The target is a MarR family transcriptional regulator from Streptomyces.

Target sequence: MIPALSHQQLRDTCTALSSAGLIRLVSEIDDHGAIPVCGLERALADLSTHQIRQAIEQADALGLLTRTSGSVGLSAAGRDLADVYDATARWARRHNYPAPLCHFAGRIQHTFALLVTPATDTRDSDGEHDAELGRVQRLLAEWVHTHQRNCNTCGVAA

Starting binder sequence: SSEKRAYLEALARLLLPGKDAEAERFVREISGPRISEEAVAYLARETGLSALAIERMHEVYQAAGSMSLSALQKRMSKALAYSPRQ

Modelled complex:
């Protein structure tokens, strides 16, 4: 059983994973498979060129991307993160959080913010609401354990 | 497919509350095989979404037969990001 993230680890993880550009990039590659580099601007037409460049840099730093034949795909860490984003958005959609209408990245950003806000997450919910959100936290902990440990091994050994 | 149509109808009601005729046109145009520039402009105006968002929703729904309901909902939610909120 993967140990739960500390509050500090959860806050740091949610901060690192909640940028709109990163969410959109990872999710778009997950939906469509590898995307030619020259096609990224069309696939991410809601983002500026600068936002796309920043998202790629963030994803590279986290080890989320693979490159073959001029296309960008997801690594195992990237595919697992896409699954975390999907589960998070699915929870938010079922609970109309933050609102009945909200775009995909916004649902994830708001839900990650909710996870790191300890005083309000139990006030207006029954135990079923908290249990389902706990699943998102467990997926985040599993992702960190599996993939941050791999990144730490590569970076820390120096 | 009937649950995907029901989802599209529910989405239309959320986008166009109290506007039954406009919601019916939204469903008809998004679920149709082609959407005219006039229809895109009309729906963008009535919903407050960008024309790009409307065009993307139509494109997504054309592929609905090849995806799960959850995937359809995800991709429709992504199309909302094309809203002109500047």

Every structure here, and every effect on binding, comes from a computer prediction and not from a measurement.

Round 1 makes two substitutions in the binder's fifth helix, S70D and Y82F. The thing to know about this pair is that it is predicted to strengthen the interaction with the target. S70 only grazes the target's R90 and R93, whereas D70 forms salt bridges with both and packs against R90. F82 rests on the target's A45 and D46 just as the tyrosine does. Elsewhere, the binder's K78 gains a hydrogen bond to the backbone of the target's S27, and its R75 loses a hydrogen bond and a salt bridge to the target's D31. Placing a carboxylate beside two arginines is the likeliest source of the gain, though the substitutions are not tested separately. Both go into the parent sequence, the best design so far, on which the next round builds.

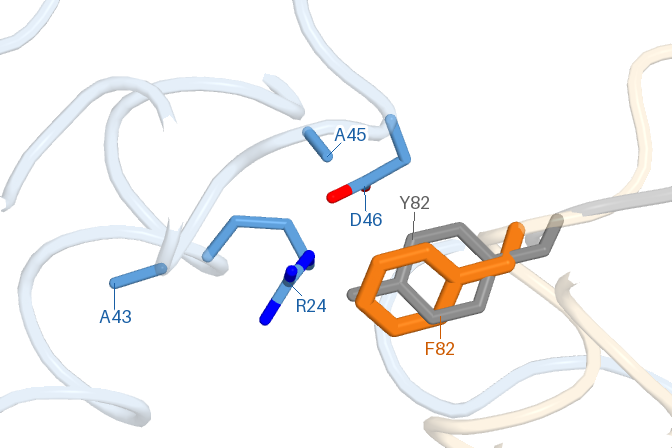
Y82F beside the target's R24, A43, A45 and D46, with the old side chain in gray, the new one in orange and target residues in blue. Dashes in these pictures mark polar contacts in a single prediction; the text goes by what most predictions agree on, which may be fewer bonds.

Round 2 tries R75H, also in the fifth helix. In the model, this substitution renders the binder far less sticky toward the target. R75 makes only glancing contact with the target's D31 in this parent, yet with histidine there the binder cannot be placed on the target with confidence. Histidine is shorter and mostly uncharged, which may suit an acidic neighbor less well, but so faint a contact does not explain so large a drop. The parent keeps R75.

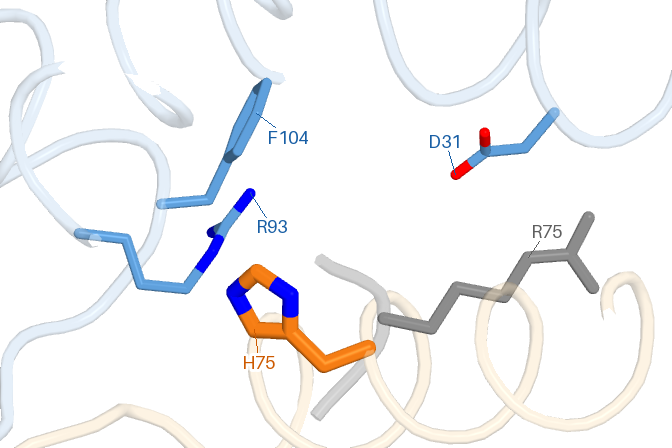
R75H with the target's D31, R93 and F104.

Round 3 is K78L, one turn further along that helix. Computed for K78L: much weaker binding to the target. The lysine forms a salt bridge with the target's D31, donates a hydrogen bond to the backbone of S27 and lies against F104. The leucine variant has no reliable bound arrangement. Leucine offers a hydrocarbon surface but neither a charge nor a side-chain donor, so this site probably needs lysine's polar tip as well as its greasy stem. K78 stays.

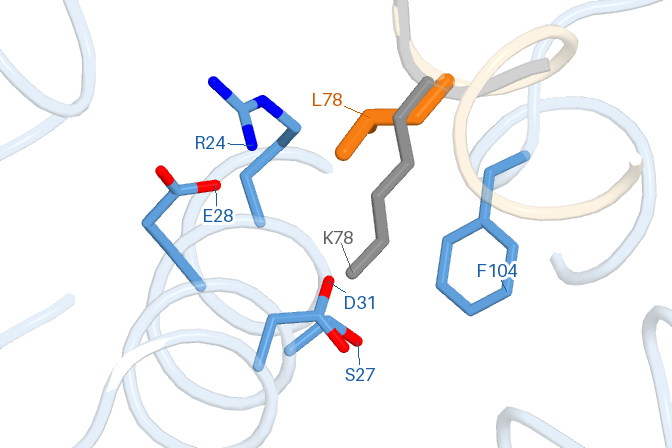
K78L, overlaid on the parent's pose, with the target's R24, S27, E28, D31 and F104.

Round 4 brings R85V, in the loop at the binder's C-terminal end. Honestly, the R85V mutant looks like an improvement in predicted binding. Neither arginine nor valine keeps up any contact with the target, so no direct interaction accounts for it. What changes is that the binder's R75 recovers its salt bridge and its hydrogen bond to the backbone of the target's D31. The effect may be indirect, through the binder's overall charge or the way its helix settles. V85 joins the parent sequence.

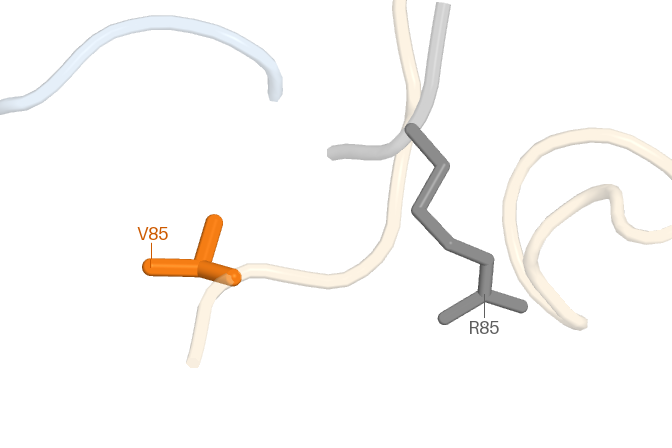
R85V, with the old binder overlaid on the new pose and no target residue near enough to draw.

Round 5 pairs L14E in the first helix with L52T in the fourth. The predicted call is that the pair reduces binding. L14 packs against P100 in a target loop, while E14 lies against the neighboring L101 instead. L52 brushes the target's A45, and T52 makes no lasting contact. The binder's K74 also stops packing on the target's D31, and its L80 comes off the target's L101. A charged glutamate is a poor partner for proline and leucine, which could explain the loss, but the threonine may contribute too. Neither substitution is kept.

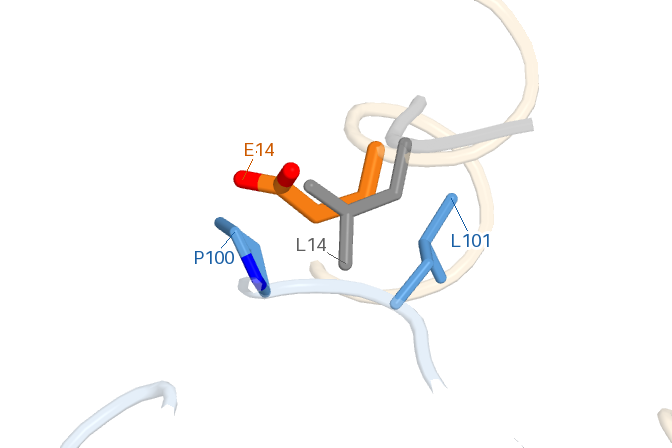
L14E beside the target's P100 and L101.

Round 6 changes two neighbors in the fifth helix, K74L and R75N. The thing to know about these substitutions is that together they greatly weaken the predicted interaction. In the parent, K74 forms salt bridges with the target's D30, D31 and D86, hydrogen-bonds to S27 and packs on D31, D86 and F104, while R75 adds its own hold on D31. The double mutant finds no convincing position on the target. Taking two positive charges away from a cluster of aspartates is a plausible cause, although we cannot divide the blame. The parent is unchanged.

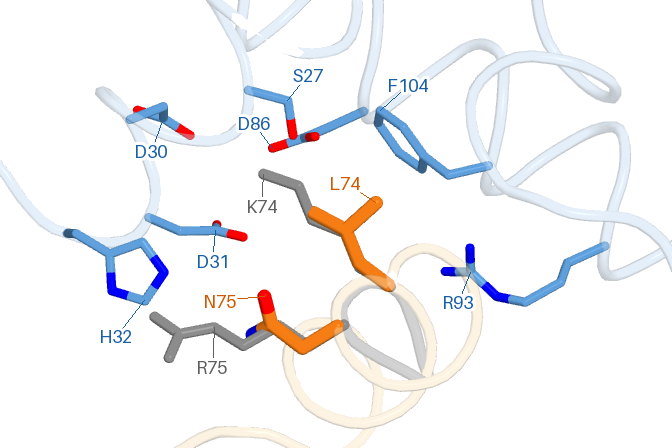
K74L and R75N, overlaid on the parent's pose, with target residues including S27, D30, D31, D86 and F104.

Round 7 combines R75Q with V85P. As modelled, they render the binder less sticky toward the target. Glutamine still hydrogen-bonds to the target's D31 but gives up arginine's salt bridge and packing, and position 85 stays clear of the target with either side chain. The binder's K74 loses its hydrogen bond to S27, its salt bridge to D30 and its packing on D31. The binder's S77 gains hydrogen bonds to the backbone of the target's C102 and F104. A looser fit at the acidic patch may be responsible, but an effect of proline on the binder's tail cannot be excluded. Both are dropped.

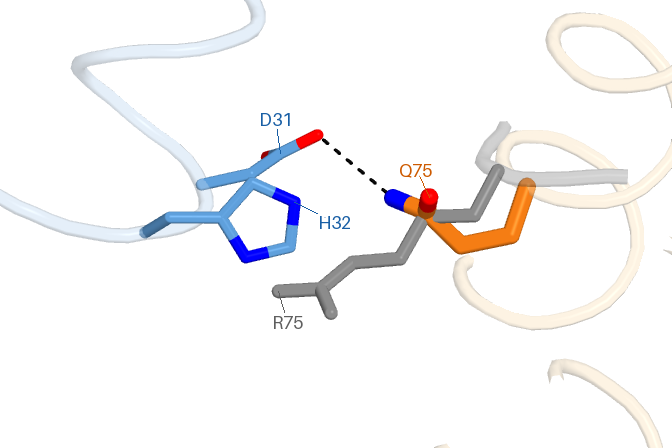
R75Q with the target's D31 and H32.

Round 8 makes L11M in the first helix and E59W in the fourth. Computed for this pair: weaker binding to the target. Methionine skims the target's L101 much as leucine does. E59 has no persistent contact, whereas W59 reaches the target's H32 and packs against it, and the binder's K78 loses its hydrogen bond to the backbone of S27. These small shifts do not clearly explain the result, but notice that adding a contact need not improve a design. The parent stands.

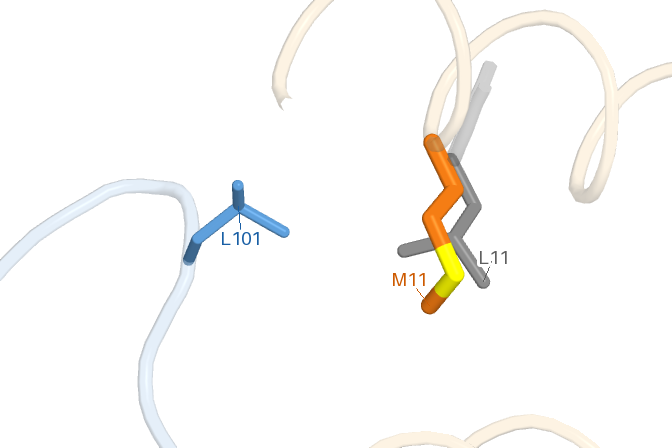
L11M beside the target's L101.

Round 9 returns to R75H, now in the parent that carries V85. Frankly, the mutant looks like a big step backward in predicted binding. This time the arginine being replaced is well engaged with the target's D31, through a salt bridge, packing and a hydrogen bond to its backbone. With histidine, the model again cannot settle on a bound pose. Seeing this in two backgrounds suggests that histidine fits the position poorly, however closely the arginine is engaged. R75 remains.

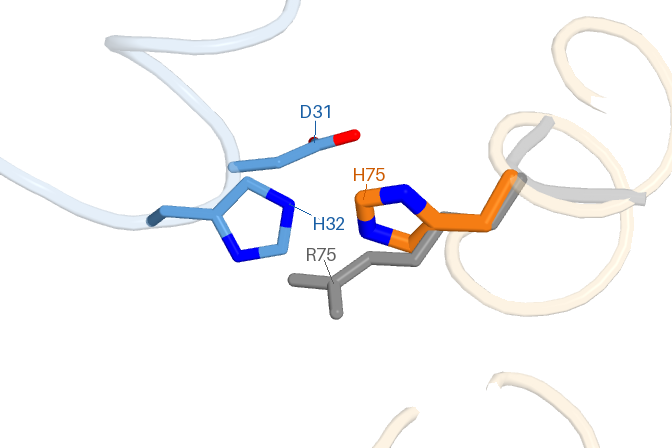
R75H, overlaid on the parent's pose, with the target's D31 and H32.

Round 10 looks at L11G alone. Predicted call: it reduces binding. L11 only just reaches the target's L101, and glycine loses even that. So light a contact is unlikely to be the whole story. Glycine also favors helices poorly and removes a hydrophobic side chain, so the substitution may unsettle the first helix, which presents L14 and L15 to the target. The leucine is retained.

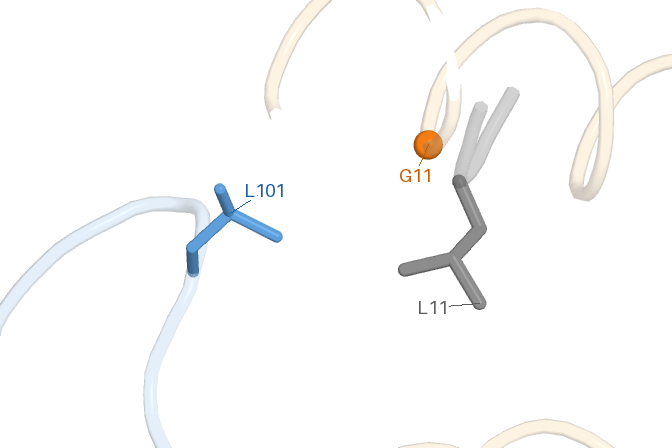
L11G beside the target's L101.

Round 11 introduces two methionines, L14M and R75M. What to know here is that they are predicted to weaken the interaction sharply. M14 keeps the packing on the target's P100 and extends it to L101. M75, however, makes only faint contact with the target's D31, where arginine has a salt bridge, a hydrogen bond and packing. The binder's K74 lets go of S27 and D30, and its Q73 comes off the target's R93, while its S77 gains hydrogen bonds to the backbone of C102 and F104. The contacts point toward position 75 as the trouble, though this round does not isolate it. Neither methionine is carried forward.

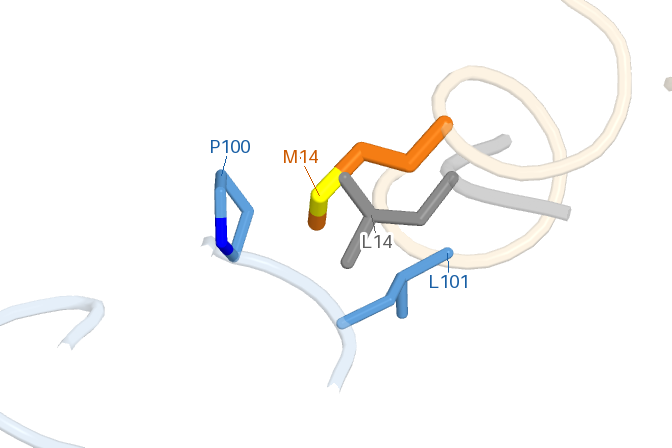
L14M beside the target's P100 and L101.

Round 12 tests R56Y in the fourth helix. In the prediction, it renders the binder less sticky toward the target. R56 sits near the target's R42, and tyrosine removes that like-charge pairing without making a steady contact of its own. On charge alone we would expect a benefit. But the binder's K74 loses its hydrogen bond to the target's S27, and its S77 loses packing and a backbone-to-backbone hydrogen bond with F104, gaining a different hydrogen bond to that backbone. The cost may lie in these shifts in the fifth helix. R56 stays.

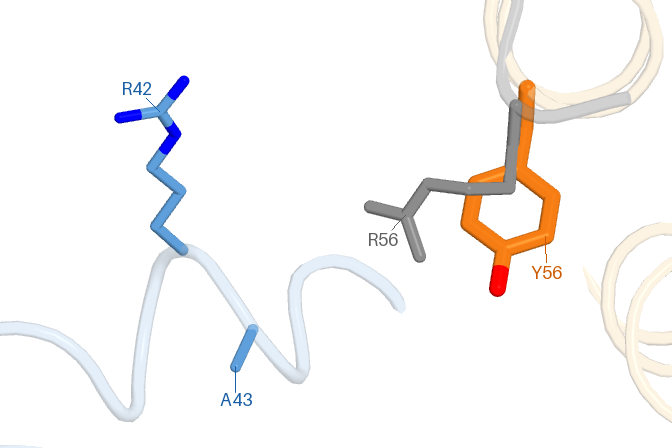
R56Y with the target's R42 and A43.

Round 13 is S77D, back in the fifth helix. Computed for S77D: tighter binding to the target. Serine packs on the target's H103 and F104 and shares a backbone-to-backbone hydrogen bond with F104. Aspartate gives up that bond but keeps the packing and adds salt bridges to the target's R93 and R107. Nearby, the binder's L14 gains packing on L101, its L80 moves from L101 to C102, and its K74 stops packing on D31. This single substitution is clearly responsible for the gain, most likely because it puts a negative charge within reach of two arginines. D77 enters the parent sequence.

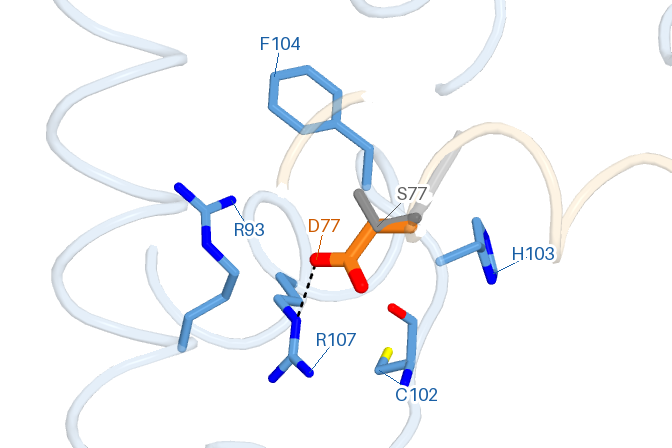
S77D with the target's R93, C102, H103, F104 and R107.

Round 14 tries K74Y. Honestly, by prediction this mutant is a long step backward. Tyrosine still packs on the target's D86 and F104 and hydrogen-bonds to D86, but lysine's salt bridges to D30, D31 and D86 all disappear, along with its hydrogen bond to S27. The binder's R75 also loses its hold on D31 and its D70 stops packing on R90, while its L80 regains L101. Since the packing at position 74 survives, the positive charge is probably what matters, which also fits the leucine variant in round 6. The parent keeps K74.

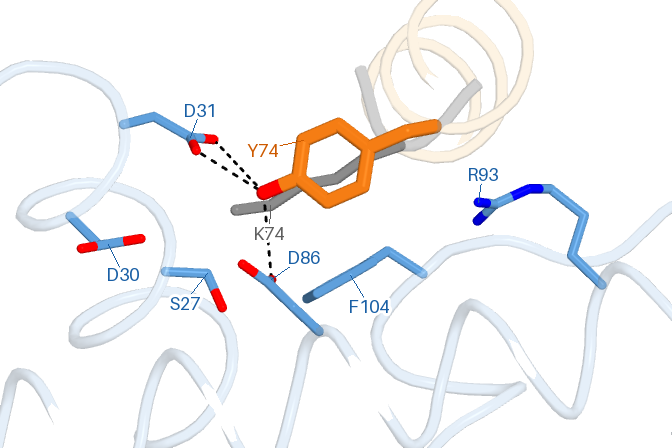
K74Y with the target's S27, D30, D31, D86, R93 and F104.

Round 15 looks at L15V in the first helix together with F82D in the fifth. The predicted call is reduced binding. Valine packs on the target's L101 as leucine does. F82 lies against the target's D46, but D82 makes no stable contact, and the binder's K78 loses its hydrogen bond to the backbone of S27. Trading a broad ring for a short acid next to another acid seems the likelier problem, although valine is also a weaker helix former than leucine. Neither is adopted.

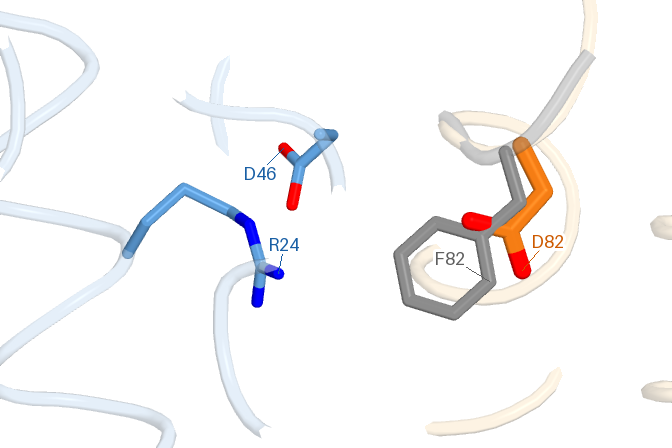
F82D with the target's R24 and D46.

Round 16 makes R75Y. The thing to know about R75Y is that it leaves the predicted interaction about where it was. Tyrosine keeps the packing on the target's D31 but not the salt bridge. The binder's K74 loses its links to S27 and D30, and its K78 loses the hydrogen bond to the backbone of S27. So position 75 does not strictly need a charge, at least with D77 present, and these K74 losses need not by themselves explain rounds 7 and 11. Perhaps what counts is a large side chain lying against D31, which the histidine, glutamine and methionine variants do not show. With no clear gain, the parent keeps R75.

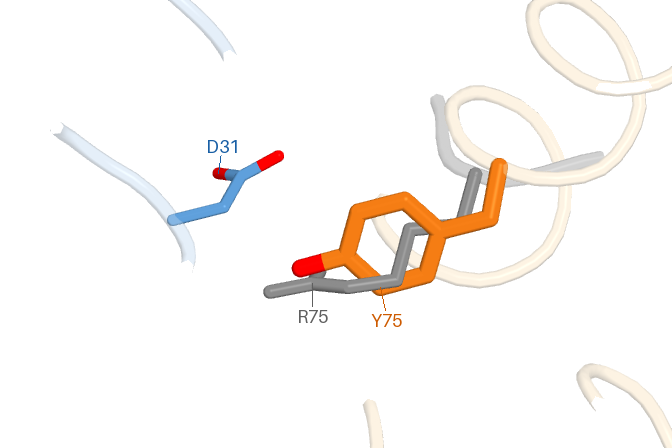
R75Y beside the target's D31.

Round 17 combines K78R and F82Y in the fifth helix. The model has them rendering the binder less sticky toward the target. R78 keeps lysine's salt bridges to the target's E28 and D31 and its hydrogen bond to S27, but loses the bond to that residue's backbone and the packing on F104. It packs instead against the target's R24, a like charge that lysine also sits near. Y82 still rests on D46 and adds a hydrogen bond to R24. Arginine's bulkier head may fit this site less well, so charge alone may not suffice, but the tyrosine's share is unknown. Both are set aside.

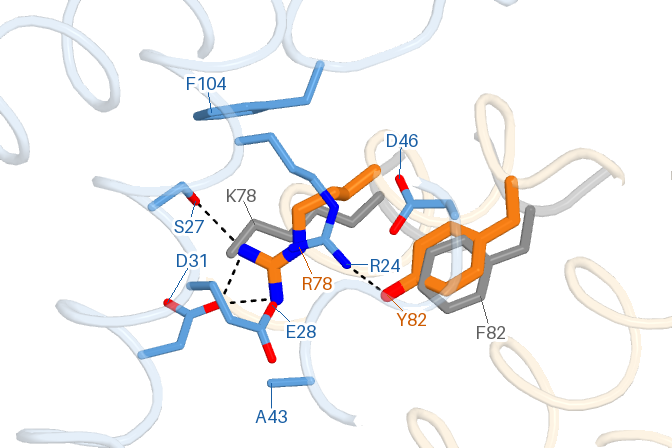
K78R and F82Y with the target's R24, S27, E28, D31, A43, D46 and F104.

The best design overall is the parent from round 13, carrying S70D, S77D, Y82F and R85V. It is predicted to bind far better than the starting binder, and its interface is modelled with confidence.

Final binder sequence: SSEKRAYLEALARLLLPGKDAEAERFVREISGPRISEEAVAYLARETGLSALAIERMHEVYQAAGSMSLDALQKRMDKALAFSPVQ

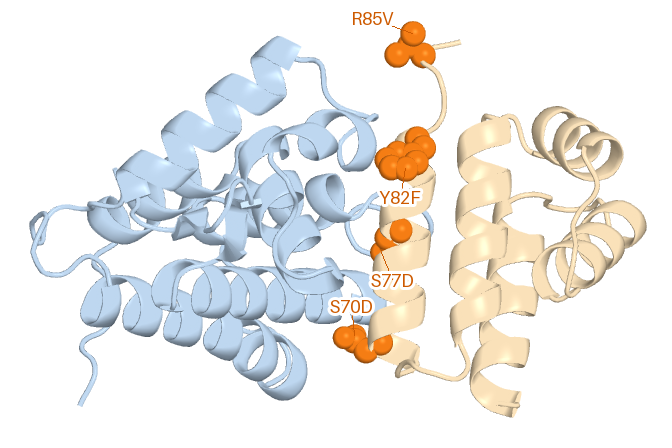
The whole final complex, with the target in pale blue, the binder in pale orange and the side chains that differ from the start as orange spheres.

What the predictions favor against this target is a fifth helix whose charges complement two opposite patches. Toward the target's acidic E28, D30, D31 and D86, they favor lysines at binder positions 74 and 78, which combine salt bridges with hydrogen bonds to S27 and packing on F104. Position 75 prefers a large side chain against D31, with arginine and tyrosine about equal. Toward the target's basic R90, R93 and R107, they favor aspartate at binder positions 77 and 70, with the cleaner evidence at 77.

Around these charges, the favored designs keep the binder's L14 and L15 on the target's P100 and L101, its L80 and A81 against H103, and its F82 on D46. Away from close contact, they retain L11 and R56 and prefer valine to arginine at 85, for reasons the contacts leave uncertain. The predictions argue most strongly against uncharged replacements for either lysine and against histidine at 75. They also disfavor glycine at 11 and tyrosine at 56 and, on the weaker evidence of paired substitutions, acids at 14 or 82, glutamine or methionine at 75, and arginine at 78.